The target was an SRPBCC family protein.

Target sequence: MERSTTVAAAADVAFDRVLGDELTGVFDRGHLLLPAIVGTDPISGGDARWGTRLGQSRRIRLADGGSMVETVRTIDAPTATTYTMGDLTGPFAALYSGVLGEWNFAPEGAGTRVTWRWRLRPKGIAGRLAAPVIAWMWQGYAAKALERIRTALAAPQD

Starting binder: MKKVKITPEFTKAPKEALKILAKIFKDFPVDETLEAFLKDVRGVEMEITIDEDGNETIYVPAYLNEEDEQ

Folding the sequences together gives this model.
């Protein structure tokens, strides 16, 4: 599943802002079954800015009481970064063992097209059957998050 | 790495998926969610990739309710 928005910033600015933003400010609203992020707890690489070191990890706490560990897997600044979600707890863990996430930043006119992608790792048939509905819910969740990012990267109003 | 593309029959799958979600997620409004889903979605495709370690990943393409593809 994927969703894009266009931001009024150069790709390097957008890359640094997306990786540097607090998750609780970007993912502050749930959508359907997909919960807001309510906190993070560093595990590895917390002494450096997020997204600057391979293997950086943090536990993400969710509004439904679940959690997952985000780990930085690849960094191709300012164009792309990938991460995994693993060690899932709570309701989502009944369906999926992990997520493969990607952020992509492509120059588009004077701005940047920011694309967020998820791939799901199912726990058998239940996760496979749920995936189309989860992806549909994720579209609304991602729209809310990308609007926060777009607004944060907008030039100050005159 | 082995890639398999599957396009499931959609008319039955949403109801079954929502029943599974209702068992996992308490207070989930199945009937209202099904109505909203079927209003928005006319069909679905899934791409299933199996890596060298046998790990399965699922990608749902952007045409569910997305503006464009990669």
């Amino acid at each position: 599943m994927e969703r894009s928005t266009t931001v009024a910033a150069a790709a390097d600015v957008a890359f640094d802002r997306v990786l540097g933003d607090e998750l609780t400010g970007v993912f502050d609203r749930g959508h359907l079954l997909l919960p807001a992020i309510v906190g993070t707890d560093p595990i590895s690489g917390g002494d450096a800015r997020w997204g600057t070191r391979l293997g950086q990890s943090r536990r993400i706490r969710l509004a439904d009481g679940g959690s997952m560990v985000e780990t930085v897997r690849t960094i191709d600044a300012p164009t792309a970064t990938t991460y995994t979600m693993g060690d899932l707890t709570g309701p989502f863990a009944a369906l999926y063992s992990g997520v493969l996430g990607e952020w992509n930043f492509a120059p588009e006119g004077a701005g940047t097209r920011v694309t967020w992608r998820w791939r799901l790792r199912p726990k058998g048939i239940a996760g496979r059957l749920a995936a189309p509905v989860i992806a549909w819910m994720w579209q609304g969740y991602a729209a809310k998050a990308l609007e926060r990012i777009r607004t944060a990267l907008a030039a100050p109003q005159d | 790495m082995k890639k398999v593309k599957i396009t499931p029959e959609f008319t039955k799958a949403p109801k079954e998926a929502l029943k599974i979600l209702a068992k996992i997620f308490k207070d989930f409004p199945v009937d209202e969610t099904l109505e909203a889903f079927l209003k928005d979605v006319r069909g679905v495709e899934m791409e299933i990739t199996i890596d060298e370690d046998g790990n399965e990943t699922i990608y749902v393409p952007a045409y569910l309710n997305e503006e464009d593809e990669q």

All structures and outcomes here were predicted computationally, and none was tested by experiment.

## Mutant 1: positions 25 and 33

The entry for F25->L + T33->H listed its predicted effect on binding as unfavorable. In the starting binder, loop residue F25 lay against target L33 and P91, while T33 in helix 2 met target W136. The mutant could not be placed reliably on the target, so neither the smaller leucine nor the bulkier histidine could be singled out. The starting binder remained the parent sequence.

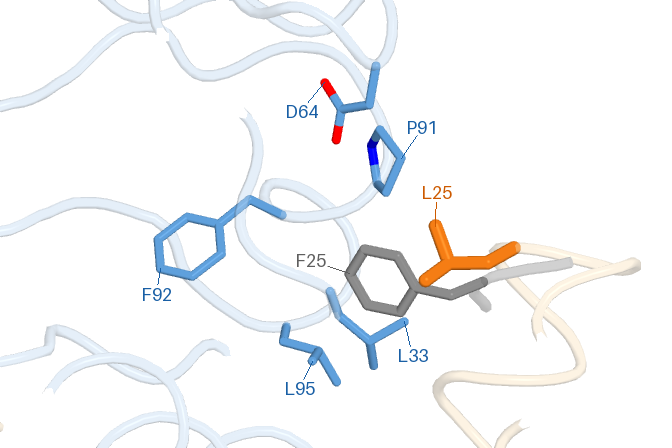
F25->L, with the old side chain in gray, the new one in orange, and target L33, D64, P91, F92 and L95 in blue. Only one of the repeated predictions is pictured each time, with dashes for its possible hydrogen bonds; some don't hold up in repeat predictions, and the text doesn't count them.

## Mutant 2: position 37

Here's what F37->A did to this binder: it lowered predicted affinity. From helix 2, the phenylalanine had rested against target V133 and W136, and without it no dependable binding mode emerged. A methyl group probably could not cover that hydrophobic patch as the ring had. F37 was retained.

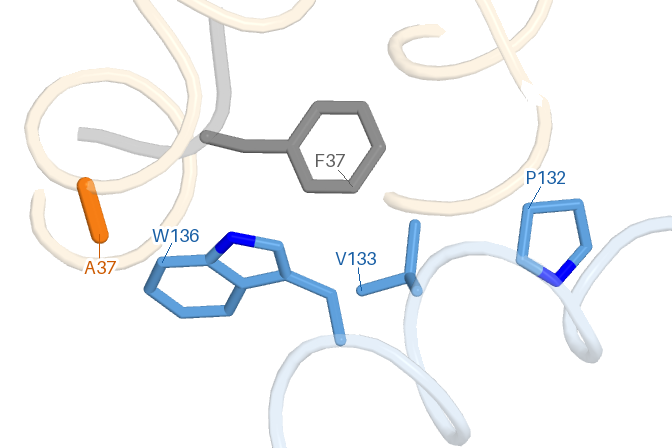
F37->A beside target P132, V133 and W136.

## Mutant 3: position 68

Logged D68->E. Predicted affinity for the target: about the same. This loop position near the binder's C-terminus made no lasting target contact with either side chain, which may explain why lengthening the acid mattered little. The mutation was not carried forward.

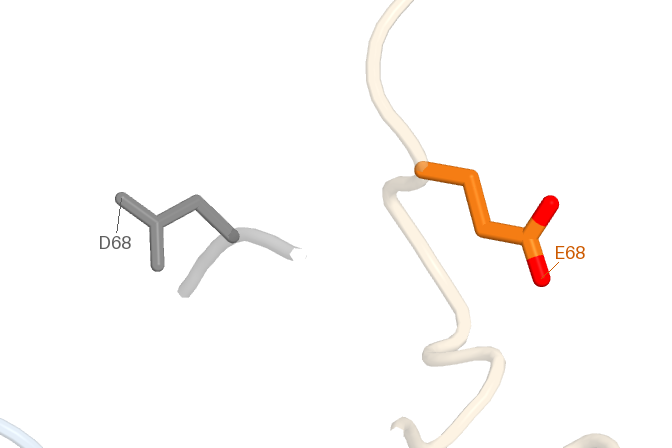
D68->E, with the old binder overlaid on the new pose and no target residue near enough to draw.

## Mutant 4: positions 14 and 60

For P14->Q + V60->L, predicted binding to the target was higher. In binder helix 1, P14 had only grazed target V133, whereas glutamine settled against it. At loop position 60, leucine kept valine's backbone hydrogen bond with target M1 and its contact with A135, and also reached A131 and P132.

Both longer side chains plausibly fitted the target helix more closely, though their shares of the gain were not separated. Binder I20 and L21 lost contact with target L129 and V133, respectively. This mutant became the parent sequence.

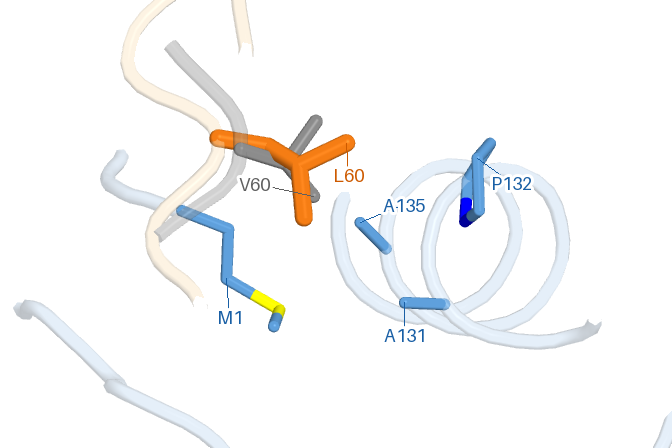
V60->L among target M1, A131, P132 and A135.

## Mutant 5: positions 25 and 57

The predicted effect of F25->R + T57->V on binding was favorable. Arginine in the binder loop gave up phenylalanine's contact with target P91, stayed against L33 and added a hydrogen bond to the L32 backbone. Its long aliphatic stem and polar tip seemed suited to a spot offering both a leucine side chain and exposed backbone.

In binder strand 3, T57 had only brushed target L120 and R121, while valine, a good strand former, leaned on R119. Elsewhere, binder I6, F10 and A17 gained contacts with target P132, L129 and L95, respectively, while binder I24 left target P91 and binder Y63 lost a hydrogen bond to target P132. Both mutations entered the parent sequence, their separate effects unknown.

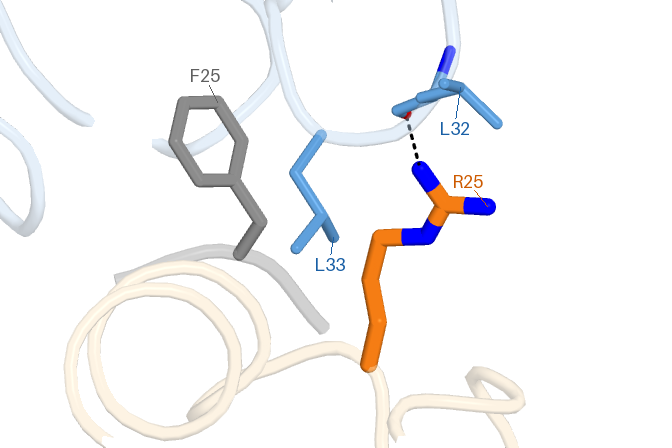
F25->R near target L32 and L33, with the old binder overlaid on the new pose.

## Mutant 6: positions 18 and 21

Here's what L18->M + L21->A did to this binder: it sharply lowered predicted affinity. In binder helix 1, L18 had engaged target L33, V133 and M137, but methionine merely skimmed V133. Binder L21 had nestled among target L33, P91, F92 and L95, of which alanine reached only L33. Together the mutations probably left this hydrophobic surface underfilled, and both were dropped.

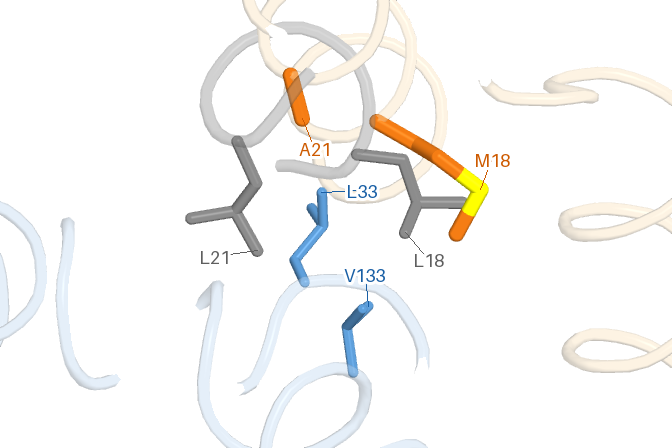
L18->M + L21->A near target L33 and V133, with the old binder overlaid on the new pose.

## Mutant 7: positions 25 and 58

Logged R25->S + I58->V. Predicted affinity for the target: worsened. Serine in the binder loop lost both the hydrogen bond to target L32 and the contact with L33. In strand 3, valine preserved the backbone pairing with target L120 and the contact with P122, but no longer reached R128 or A131. Either shortening could have been responsible, and neither was kept.

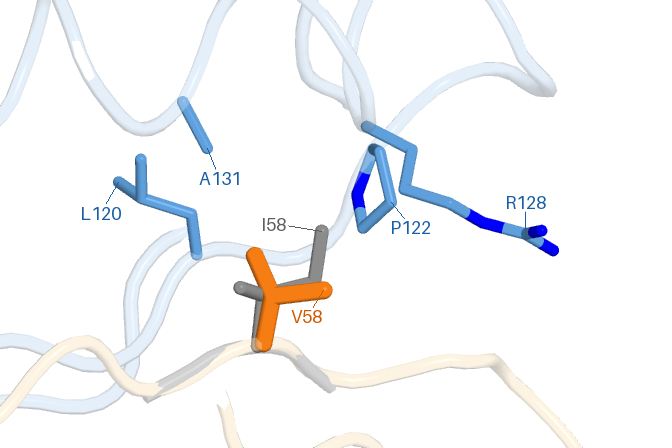
I58->V among target L120, P122, R128 and A131.

## Mutant 8: position 56

For E56->V, predicted binding to the target was far lower. This glutamate in binder strand 3 had rested on target P122 and formed a salt bridge with R128. Valine cannot pair with that charge, a likely reason for the loss, although the mutant's placement was too uncertain to confirm it. E56 stayed.

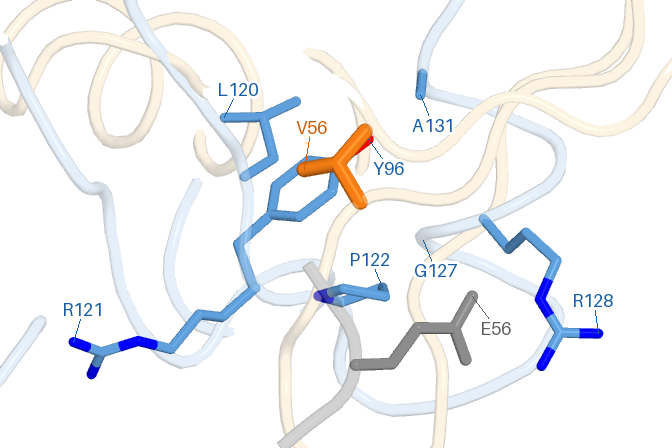
E56->V overlaid on the parent's pose, with target Y96, L120, R121, P122, G127, R128 and A131.

## Mutant 9: position 21

The entry for L21->I listed its predicted effect on binding as unfavorable. Isoleucine in helix 1 still met target L33, P91 and L95 but missed F92. Other contacts were reshuffled: binder I20 gained target L95, for example, while binder L18 lost target L33. Since the isomers are equal in size, the site apparently preferred leucine's shape or its greater tendency to form a helix. L21 was retained.

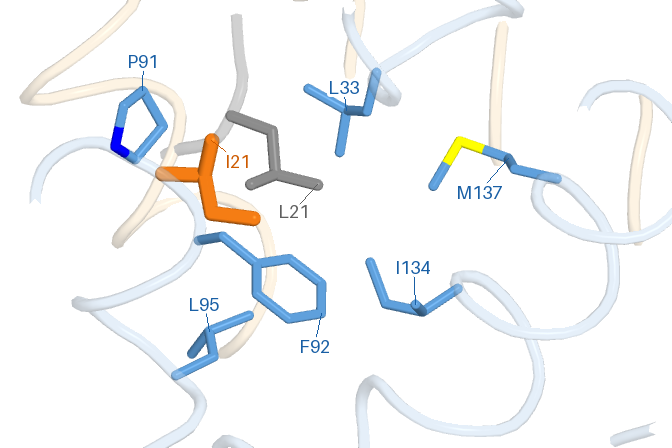
L21->I among target L33, P91, F92, L95, I134 and M137.

## Mutant 10: position 22

Here's what A22->I did to this binder: it greatly lowered predicted affinity. The helix 1 alanine had sat against target L33, and the mutant yielded no trustworthy arrangement of the complex. Crowding by the larger, branched side chain was a plausible but unconfirmed cause. The parent sequence kept A22.

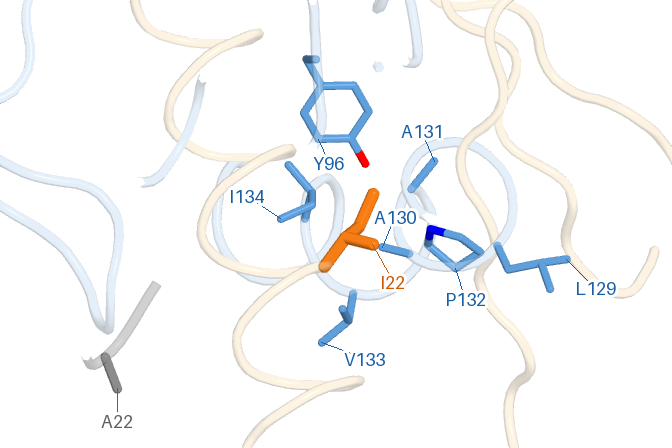
A22->I overlaid on the parent's pose, with target Y96 and L129 through I134.

## Mutant 11: positions 13 and 51

Logged A13->L + D51->E. Predicted affinity for the target: much worsened. Leucine in helix 1 contacted target L129, just as alanine had. In binder strand 2, D51 had formed a salt bridge with target R121, whereas glutamate only glanced off L100 and R119. Binder L18 also lost target L33 and M137, despite new contacts for its neighbors. A misplaced charge, a nudged helix or both may have done the damage, and the pair was discarded.

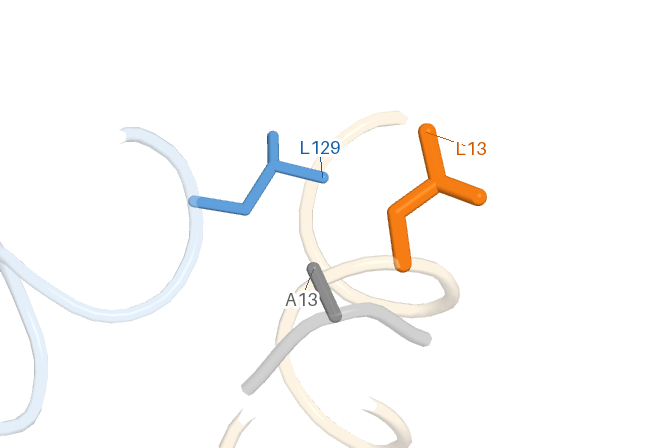
A13->L beside target L129.

## Mutant 12: position 55

For N55->W, predicted binding to the target was much lower. Asparagine in strand 3 had touched only target R121, while tryptophan spread across G98, V99, L100, R119, L120 and R121. The binder shifted, however, separating its L18 from target L33 and its V44 from target P132. Accommodating the large ring probably cost more across the interface than it gained locally, and N55 stayed.

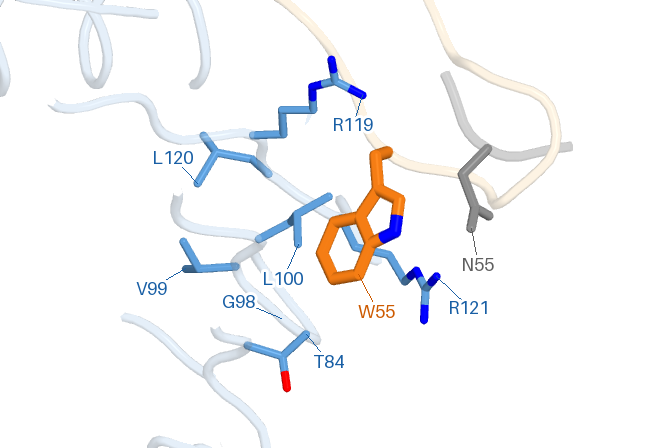
N55->W near target T84, G98 through L100 and R119 through R121, with the old binder overlaid on the new pose.

## Mutant 13: positions 18 and 44

The predicted effect of L18->F + V44->I on binding was strongly unfavorable. Phenylalanine in helix 1 kept target V133 and reached W136, but lost L33 and M137. In strand 2, isoleucine lost valine's contact with target P132, and binder Y63 also gave up a hydrogen bond to target A135. Extra hydrophobic bulk seemed a poor substitute for fit, and neither mutation was kept.

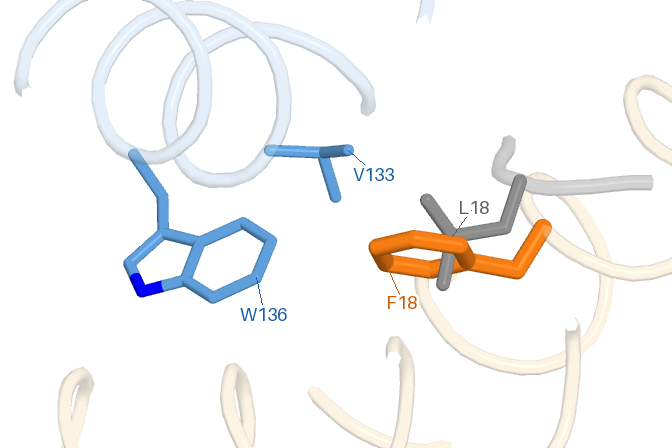
L18->F near target V133 and W136, with the old binder overlaid on the new pose.

## Mutant 14: positions 10 and 63

Here's what F10->H + Y63->P did to this binder: it left predicted affinity roughly unchanged. Histidine in helix 1 held on to target L129 but not P132. In strand 4, tyrosine had lain against target A135 and W136 and hydrogen-bonded to their backbone, whereas proline only brushed E2 and Q139. Binder L64 took up contact with target A135 and W136, perhaps compensating. The parent sequence stood.

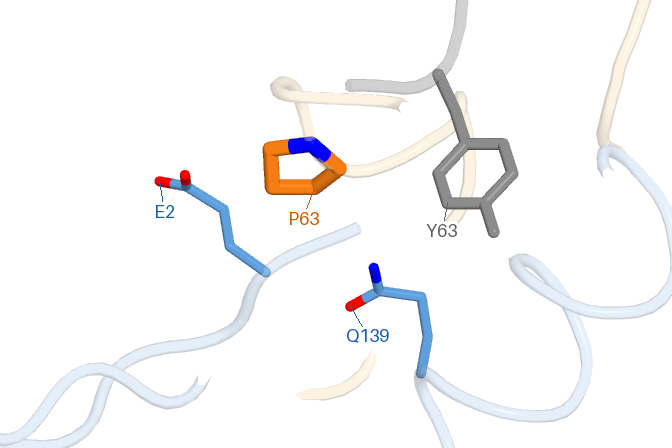
Y63->P near target E2 and Q139, with the old binder overlaid on the new pose.

## Mutant 15: position 10

Logged F10->M. Predicted affinity for the target: improved. The helix 1 phenylalanine had pressed against target L129 and P132, yet methionine touched them only lightly, so the contacts did not explain the gain. A flexible side chain may have eased the surrounding fit. M10 joined the parent sequence.

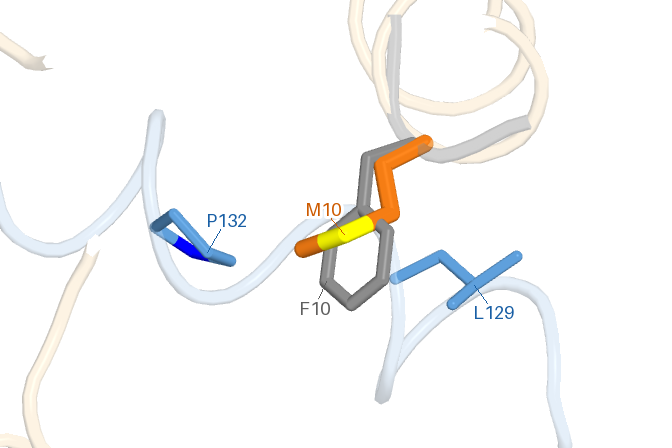
F10->M beside target L129 and P132.

## Mutant 16: positions 57 and 60

For V57->F + L60->F, predicted binding to the target was lower. In binder strand 3, F57 added target L100 and R121 to the existing R119 contact. Binder F60 in the loop still covered target A131, P132 and A135 but lost the backbone hydrogen bond with M1. The salt bridge from binder D51 to target R121 also disappeared. The rings may have displaced useful polar pairings, and both were rejected.

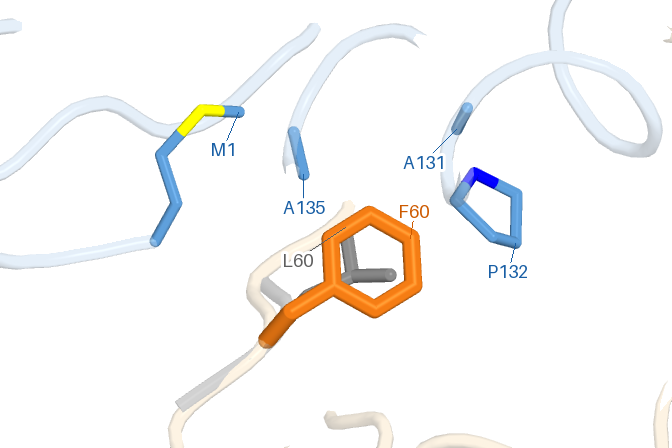
L60->F among target M1, A131, P132 and A135.

## Mutant 17: positions 56 and 59

The entry for E56->F + Y59->R listed its predicted effect on binding as unfavorable. In binder strand 3, F56 lay against target P122 and R128 and made a backbone hydrogen bond with L120, but the R128 salt bridge was gone. Binder Y59 had contacted target M1 and R119 and hydrogen-bonded to E2, while arginine found no stable partner. The binder shifted, and new contacts, including a salt bridge from its D51 to target R119, apparently did not cover the losses. Neither mutation was kept.

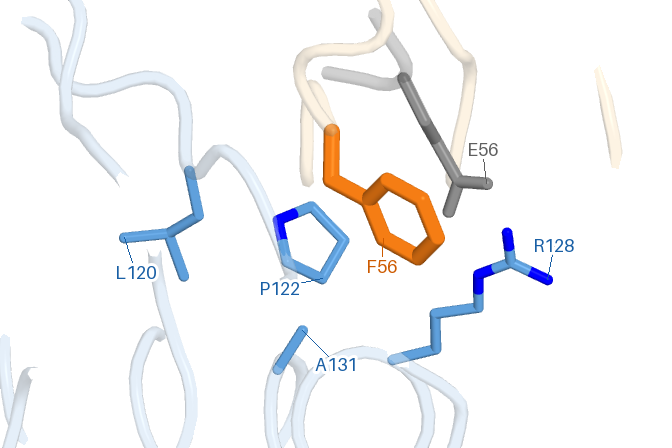
E56->F near target L120, P122, R128 and A131, with the old binder overlaid on the new pose.

## The resulting design

The best design was mutant 15, carrying F10->M + P14->Q + F25->R + T57->V + V60->L. It was predicted to bind far better than the starting binder, with a confidently modelled interface.

Final sequence: MKKVKITPEMTKAQKEALKILAKIRKDFPVDETLEAFLKDVRGVEMEITIDEDGNEVIYLPAYLNEEDEQ

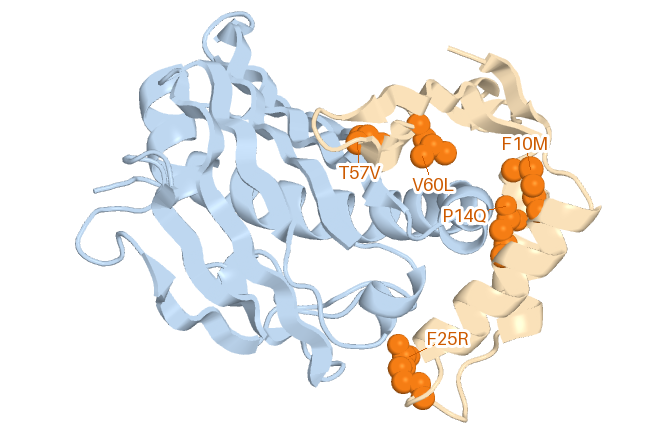
The whole final complex, with the target in pale blue, the binder in pale orange and the mutated side chains as orange spheres.

## What the predictions favored

On the hydrophobic surface formed by target L33, P91, F92, L95, V133 and M137, the predictions favored leucines at binder positions 18 and 21, with a small alanine at 22. They also favored the ring of binder F37 against target V133 and W136, and methionine over phenylalanine at position 10. Binder Q14 and L60 along the target helix, R25 at the target L32 backbone and V57 beside target R119 were supported only as parts of pairs.

Along the target's strand, the favored designs kept backbone hydrogen bonds from binder I58 and L60 to target L120 and M1. They placed the binder acids D51 and E56 opposite target R121 and R128, and binder Y59 beside target E2. Among these positions, only 56 was mutated alone.

The predictions argued against shrinking binder F37, removing the charge at 56, branching near the backbone at 21 or 22, and tryptophan at 55. Paired mutations also cast doubt on phenylalanine at 18, 57 and 60. Extra contacts from a bulky side chain did not improve predicted binding when they came with a shifted binder or broken polar pairings.